# Side-chain replacements in a nanobody designed against bacterial 8-oxo-dGTP diphosphatase

The starting design is a nanobody (VHH) that sits against a bacterial 8-oxo-dGTP diphosphatase using all three of its complementarity-determining regions (CDRs). All structures described here are computer models, and each effect on binding is predicted from them, not measured.

Target sequence: MEPIKVTAAIIIKNGKVFIAQRSKDDELSGKWEFPGGKIESGETPQQCLKRELFEEFGIETKILDYFGESIFDYGNKPIHLLSYFAEHLSGELILQVHQNYKWIESGELDKIDWAAADIELAEQLKQRLTK

Starting design: QVQLVESGGGLVQPGGSLRLSCAASGFLFNFYGMNWVRQPPGKGLEWVSDISGHGDDKTYVDSVEGRFTIIRDNDKKMVYLQMTSLKTEDTAVYYCAKDDRPGGGGPWYHEGQGTQVTVSS

Co-folded model of the target and the binder:
Amino acid sequence: MEPIKVTAAIIIKNGKVFIAQRSKDDELSGKWEFPGGKIESGETPQQCLKRELFEEFGIETKILDYFGESIFDYGNKPIHLLSYFAEHLSGELILQVHQNYKWIESGELDKIDWAAADIELAEQLKQRLTK
Amino acid sequence: QVQLVESGGGLVQPGGSLRLSCAASGFLFNFYGMNWVRQPPGKGLEWVSDISGHGDDKTYVDSVEGRFTIIRDNDKKMVYLQMTSLKTEDTAVYYCAKDDRPGGGGPWYHEGQGTQVTVSS
């Protein structure tokens, strides 16, 4: 089976990066992630990311530049992660399923208890944002 | 506690049909995608099918596409696998599995004992 394509959003506001804490119903409850999800049939990555951010947080976003990609294999299916910068346009941030969220400084990106698939993205982003 | 209980397996002749059921509890069922996976005799787990939390997006491994249909009932917290045109290579223990995270994009996990499907002349 081909790797499943998954999106992740890098939302920056007032110089801080948005991160979200996995739901208590997740197997990896308490871990942190860049929000996103699996690309569904007929969607572009940008459409997927707008949909996931609205579904998970109730926010309207503008999807900006592609940031990067990574492949992570949880052992039962490889994930092809595609990340994009995104801008919060409107809507109050509501936690539909996540336990918590934070806006963190770029210097804190290596101090977060990340879900495994998000570690490489976090490292790459820290390098980009801190010179 | 996440609980997934599979049922509906049995012995069937090639070309036959079965409908598997999975009763789910202990989590916010509607927010998580669900999967069927199977373990043929002497082999590891093989992914068969998934369905999104909202039920509108379904995918299948090539070998079962057109023969199997995944269905969910979010009110009853049930997942089904409608199997038709069964072949001997479909013989396996079938497990229902929960996506790790809402929106998918991570691993899946099974908890139940599974249900045996045997396709034999």

Residues are numbered sequentially along each chain, not by an antibody scheme. CDR1 lies against target Asp25, Asp26 and Val97. In and beside CDR2, binder Asp50 forms a salt bridge with target Lys38, and binder His54 hydrogen-bonds to target Glu40. In CDR3, binder Asp100 pairs with target Arg22, and binder Arg101 with target Glu33 and Glu56. Each trial replaces binder residues in the best design so far and is compared with that design.

## The target's Glu40 loop and the surface around Tyr74

Trial 1 changes Asp56 to Thr and Tyr109 to Met. Asp56 has no stable target contact, and Tyr109 rests against target Glu27. Predicted binding is greatly improved, and both replacements are carried forward. Thr56 hydrogen-bonds to target Glu40 and the Ser41 backbone, Met109 lies against target Leu28, and CDR1 trades contacts at target Asp25 and Asp26 for others at Gln96 and Val97. A neutral polar residue probably suits the acidic Glu40 better than a carboxylate does, although neither replacement is tested alone.

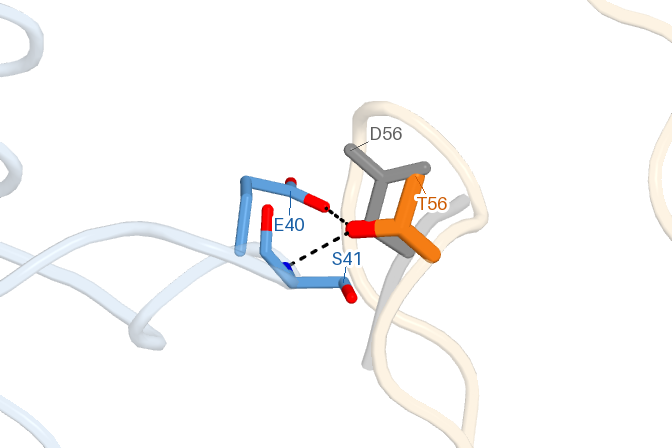
Asp56 to Thr beside target Glu40 and Ser41, with the old binder laid onto the new pose (old side chain gray, new one orange, target residues blue). In every panel, a dashed line is a polar contact in that particular model; only those that persist from model to model count as bonds in the text.

Trial 2 changes Gly104 to Tyr and Pro107 to Phe in CDR3. Gly104 grazes target Val6, Gly37 and Lys38, while Pro107 sits against target Tyr74. The variant scores far below the best design so far. It cannot be placed reliably on the target, possibly because this close-fitting stretch has no room for aromatic rings.

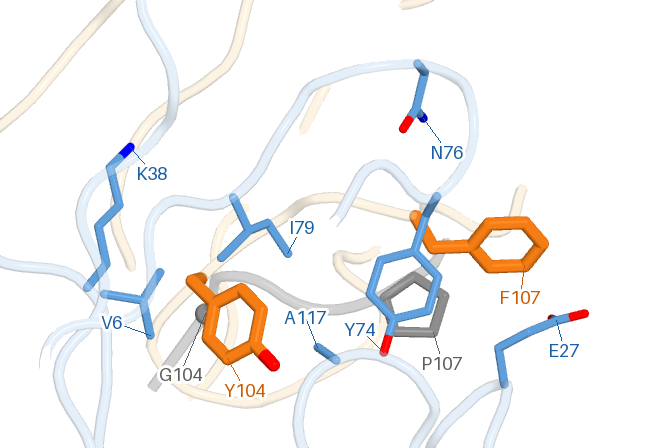
Gly104 to Tyr and Pro107 to Phe, with target residues including Val6, Lys38 and Tyr74.

Trial 3 changes Leu28 to Asp and Thr56 to His. Binder Leu28 touches target Val97, and Thr56 bonds to target Glu40 and Ser41. Predicted binding is essentially unchanged, and neither replacement is kept. Asp28 only brushes target Gln96, while His56 lies against target Glu40 and retains the backbone hydrogen bond to it. The threonine hydroxyl appears dispensable, though new contacts from binder Asp57 and Asp100 may compensate.

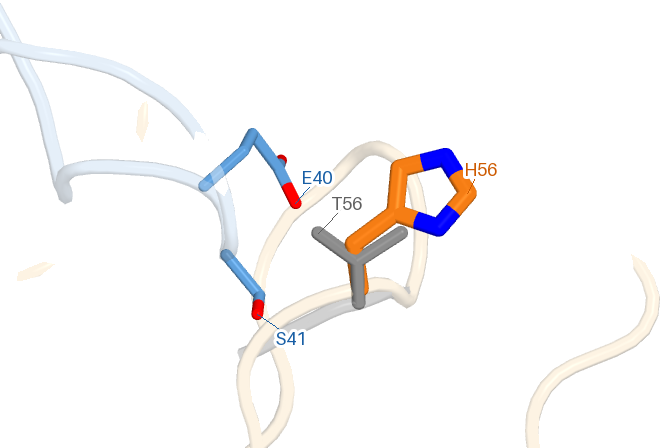
Thr56 to His, with target Glu40 and Ser41.

Trial 4 combines His54 to Trp, Thr56 to Leu and Pro107 to Phe. His54 contacts target Glu40 and Glu55, Thr56 holds the target's Glu40 loop, and Pro107 meets target Tyr74. By the model, this variant is far less likely to bind. No dependable pose emerges. Lost polar contacts and added bulk are both plausible causes, and Phe107 is shared with trial 2.

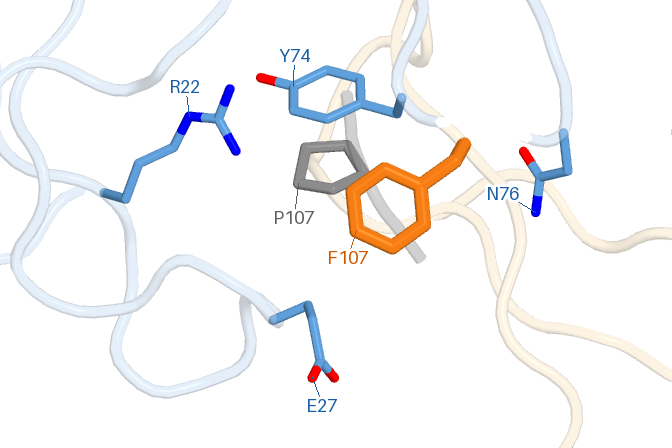
Pro107 to Phe, with target Arg22, Glu27, Tyr74 and Asn76.

## Around target Lys38, Arg22 and Val97

Trial 5 makes a single replacement in CDR2, Ser52 to Arg. The serine lies against target Lys38 and hydrogen-bonds to target Glu40. Predicted binding is sharply reduced, and the binder's position becomes uncertain. Although arginine could pair with a glutamate, it is probably too long for this site and would bring positive charge close to the lysine.

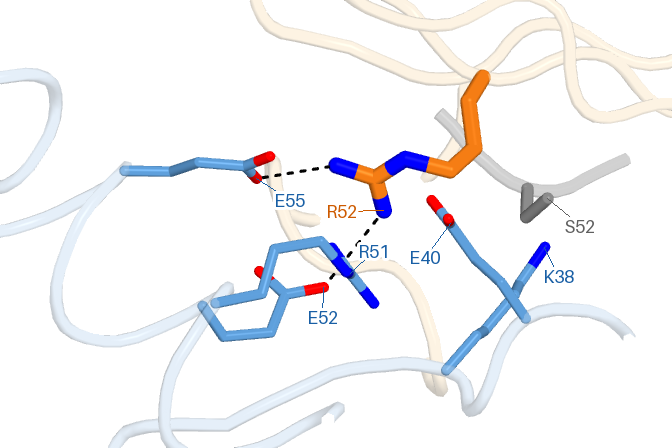
Ser52 to Arg, with target Lys38, Glu40, Arg51, Glu52 and Glu55.

Trial 6 changes Asp100 to Ser and Gly105 to Pro. Asp100 pairs with target Arg22 and hydrogen-bonds to target Ser29, near the like-charged target Asp26. Gly105 lightly touches target Val6, Lys38, Tyr74 and Ile79. Together the replacements are predicted to destabilize the complex severely, leaving no well-defined pose. Serine cannot form the salt bridge and proline restricts the backbone, so either could be responsible.

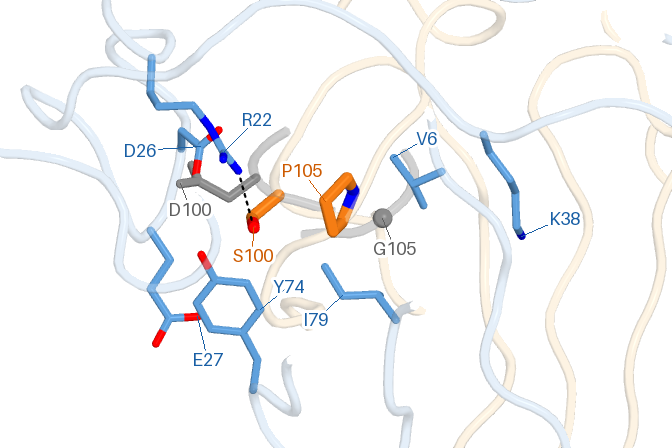
Asp100 to Ser and Gly105 to Pro, with target residues including Arg22, Asp26, Lys38 and Tyr74.

Trial 7 pairs Leu28 to Phe with Ser52 to Glu. The leucine contacts target Val97, and the serine target Lys38 and Glu40. The variant scores far below the best design so far and has no reliable placement. Glutamate may crowd the site and repel target Glu40. Taken with trial 5, this suggests that binder position 52 needs a small residue, although Phe28 may also contribute.

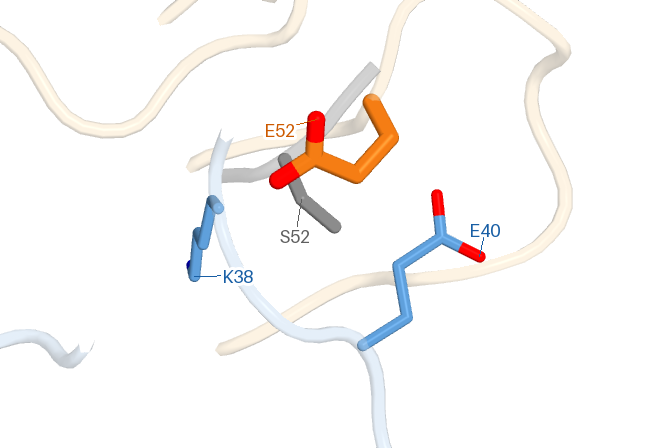
Ser52 to Glu, with target Lys38 and Glu40.

Trial 8 changes Tyr32 to Trp and Trp108 to Glu. Tyr32 leans on target Val97, and Trp108 makes only glancing contact with target Tyr74 and Lys77. The model finds the variant much less likely to bind and cannot position it with confidence. The larger ring may fit poorly at position 32, or Trp108 may help shape CDR3.

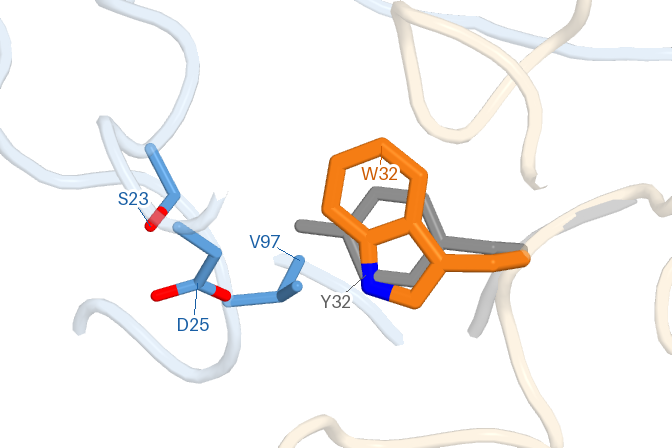
Tyr32 to Trp, with the variant laid onto the earlier design's pose beside target Ser23, Asp25 and Val97.

Trial 9 combines Lys58 to Asp, Asp100 to Glu and Met109 to Asp. Lys58 has no persistent target contact, Asp100 pairs with target Arg22, and Met109 touches target Leu28. Predicted binding is improved, and all three replacements are carried forward. Glu100 keeps the salt bridge, while neither new aspartate steadily engages the target. Elsewhere, binder Asp57 gains a backbone hydrogen bond to target Lys38, and binder Asp50 loses a salt bridge to target Lys77. These contacts do not clearly explain the gain.

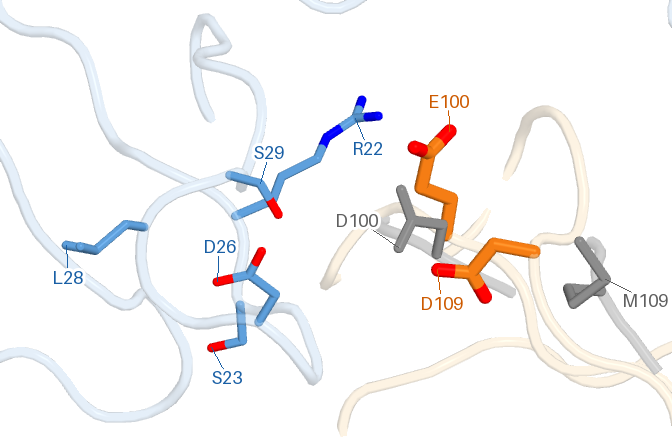
Asp100 to Glu and Met109 to Asp, with target Arg22, Ser23, Asp26, Leu28 and Ser29.

## CDR2 and the target helix bearing Glu52 and Glu55

Trial 10 changes Gly53 to Lys, at a position that only skims target Glu40. The replacement is predicted to stabilize the complex and is kept. Lys53 makes a backbone hydrogen bond to target Glu40 and salt bridges to target Glu52 and Glu55. Reaching this acidic helix face apparently outweighs both the nearby positive charge of target Arg51 and the loss of the bridge between binder Glu100 and target Arg22.

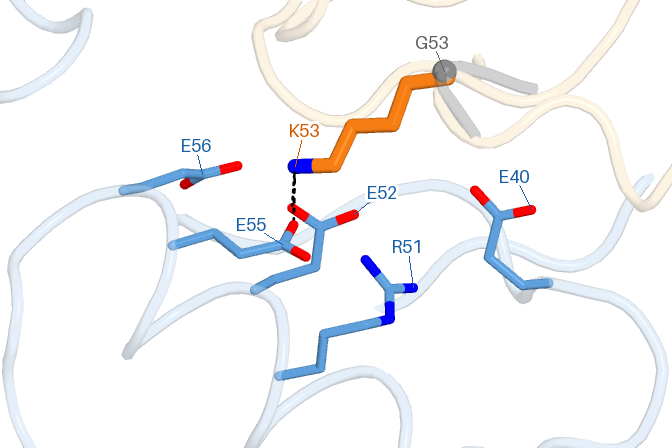
Gly53 to Lys, with target Glu40, Arg51, Glu52, Glu55 and Glu56.

Trial 11 changes Lys53 to Leu and Thr59 to Ile. Lys53 pairs with the helix glutamates, and Thr59 rests on target Met1 and Ile4. The variant scores below the best design so far. Leu53 retains only the backbone bond to target Glu40, Ile59 touches only target Ile4, and binder Gly104 loses its backbone bond to target Lys38. The missing salt bridges are a likely cause, though Ile59 may share responsibility.

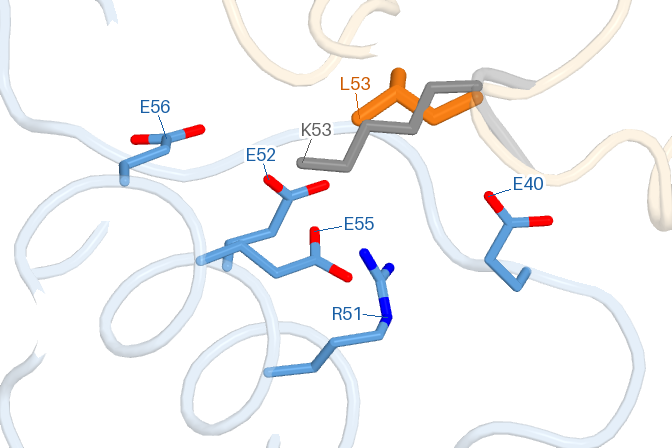
Lys53 to Leu, with target Glu40, Arg51, Glu52, Glu55 and Glu56.

Trial 12 changes Ile51 to Arg, where the isoleucine has marginal contact with target Lys38. Predicted binding is about the same, and isoleucine stays. The arginine finds no lasting partner on the target, and binder Asp57 loses some contact with target Lys38 and Glu40. Added positive charge seems to help only where it reaches an acidic residue.

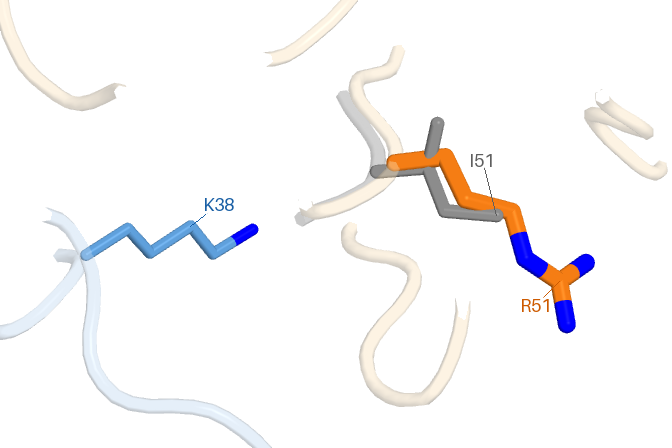
Binder Ile51 to Arg, with target Lys38.

## CDR2 and CDR3 across the target's strands and adjoining loops

Trial 13 combines Tyr32 to Asn, Pro102 to Leu and Asp109 to Asn. Tyr32 and Pro102 both touch target Val97, the proline also meets target Arg22 and His98, and Asp109 has no regular partner. Predicted binding is greatly reduced, with no trustworthy pose. Disrupted packing around the valine, or loss of the proline's constraint on CDR3, could account for this.

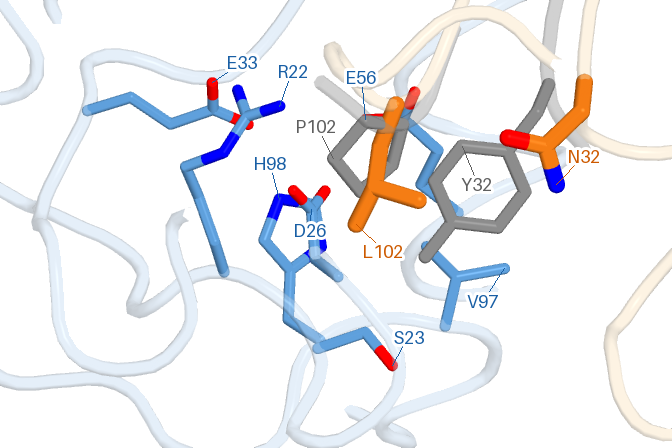
Pro102 to Leu and Tyr32 to Asn, with target residues including Arg22, Val97 and His98.

Trial 14 changes Asp50 to Trp and Ser52 to Tyr. Asp50 now bridges target Lys38 and Lys77, and Ser52 contacts target Lys38 and Glu40. The pair is predicted to destabilize the complex strongly, and the binding geometry is unresolved. Tryptophan removes the lysines' charged partner, and tyrosine probably overfills position 52, as the other large residues there appear to do.

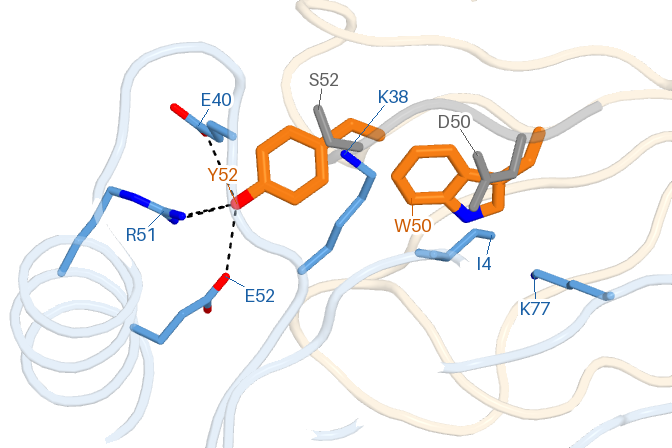
Ser52 to Tyr and Asp50 to Trp, with target residues including Lys38, Glu40 and Lys77.

Trial 15 combines Asp58 to Lys, Arg101 to His and Trp108 to Phe. Asp58 has no steady contact, and Trp108 hydrogen-bonds to the backbone of target Tyr74. Arg101 pairs with target Glu33 and bonds to the backbones of target Thr7 and Phe34. This variant is far less likely to bind, by the model, and its pose is uncertain. Histidine, shorter and mostly neutral, probably cannot reproduce the arginine's network, but phenylalanine also lacks the tryptophan's hydrogen-bond donor, and the effects cannot be separated.

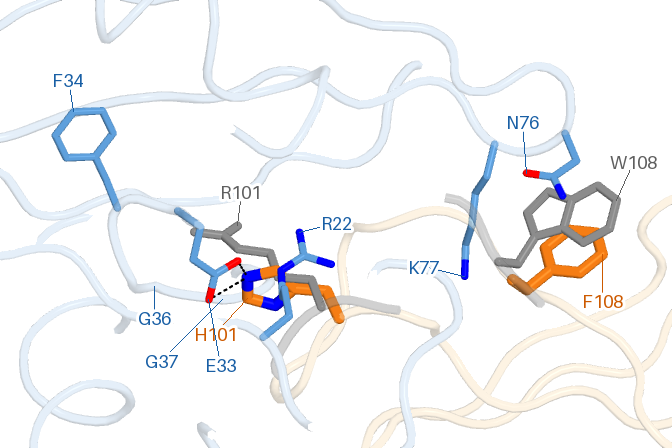
Arg101 to His and Trp108 to Phe, with target residues including Glu33, Phe34, Asn76 and Lys77.

Trial 16 changes Gly104 to Glu and Gly105 to Ala. Gly104 bonds backbone to backbone with target Lys38, and Gly105 grazes target Val6, Lys38, Lys77 and Ile79. The variant scores far below the best design so far and cannot be placed convincingly. As in trials 2 and 6, the loop may need the small size or backbone freedom of glycine.

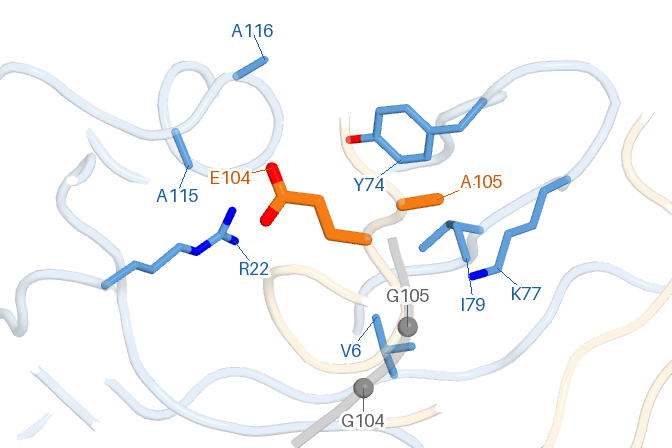
Gly104 to Glu and Gly105 to Ala, with the variant laid onto the earlier design's pose near target Val6, Tyr74, Lys77 and Ile79.

Trial 17 combines Lys53 to Phe, Asp57 to Asn and Pro102 to Val. Lys53 pairs with target Glu52 and Glu55, Asp57 pairs with target Lys38, and Pro102 meets target Arg22, Val97 and His98. Predicted binding is reduced by a wide margin. Phe53 and Asn57 still touch those charged partners but form no salt bridges, and Val102 contacts target Glu56 in place of Arg22. Binder Arg101 and Gly104 also lose bonds to the target backbone. Packing alone seems a poor substitute for charge pairing, although a shift in CDR3 may also matter.

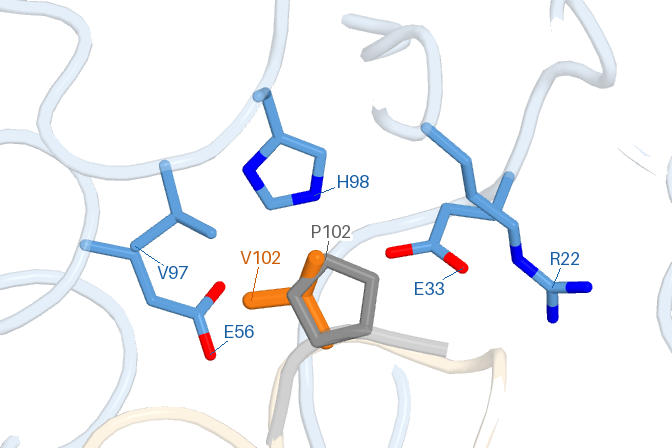
Pro102 to Val, with target Arg22, Glu33, Glu56, Val97 and His98.

## The interface as a whole

The best design overall comes from trial 10 and scores far above the start, with a confidently predicted interface. It carries Gly53 to Lys, Asp56 to Thr, Lys58 to Asp, Asp100 to Glu and Tyr109 to Asp.

Final design: QVQLVESGGGLVQPGGSLRLSCAASGFLFNFYGMNWVRQPPGKGLEWVSDISKHGTDDTYVDSVEGRFTIIRDNDKKMVYLQMTSLKTEDTAVYYCAKDERPGGGGPWDHEGQGTQVTVSS

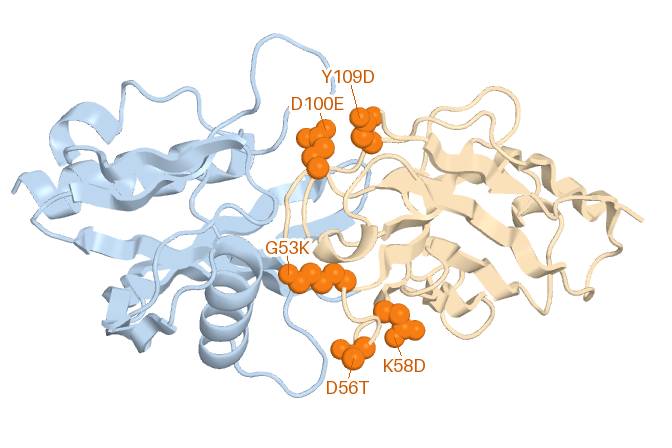
The whole final complex, with the target pale blue, the binder pale orange and side chains that differ from the start as orange spheres.

The predictions favor a binder that matches this target's charges locally. The clearest case is lysine at binder position 53, facing target Glu52 and Glu55. Combined replacements also support acidic residues at binder positions 50 and 57 by target Lys38, and arginine at 101 against target Glu33. Beside target Glu40, the models prefer a small serine at binder position 52 and a neutral polar residue at 56. They also favor retaining binder Tyr32 and Pro102 against target Val97, glycines at 104 and 105, and binder Pro107 and Trp108 by target Tyr74, though none of these is tested alone.

The changes to avoid, on these predictions, are large side chains at binder position 52, added bulk in the glycine-rich stretch of CDR3, and hydrophobic residues in place of the salt bridges around CDR2.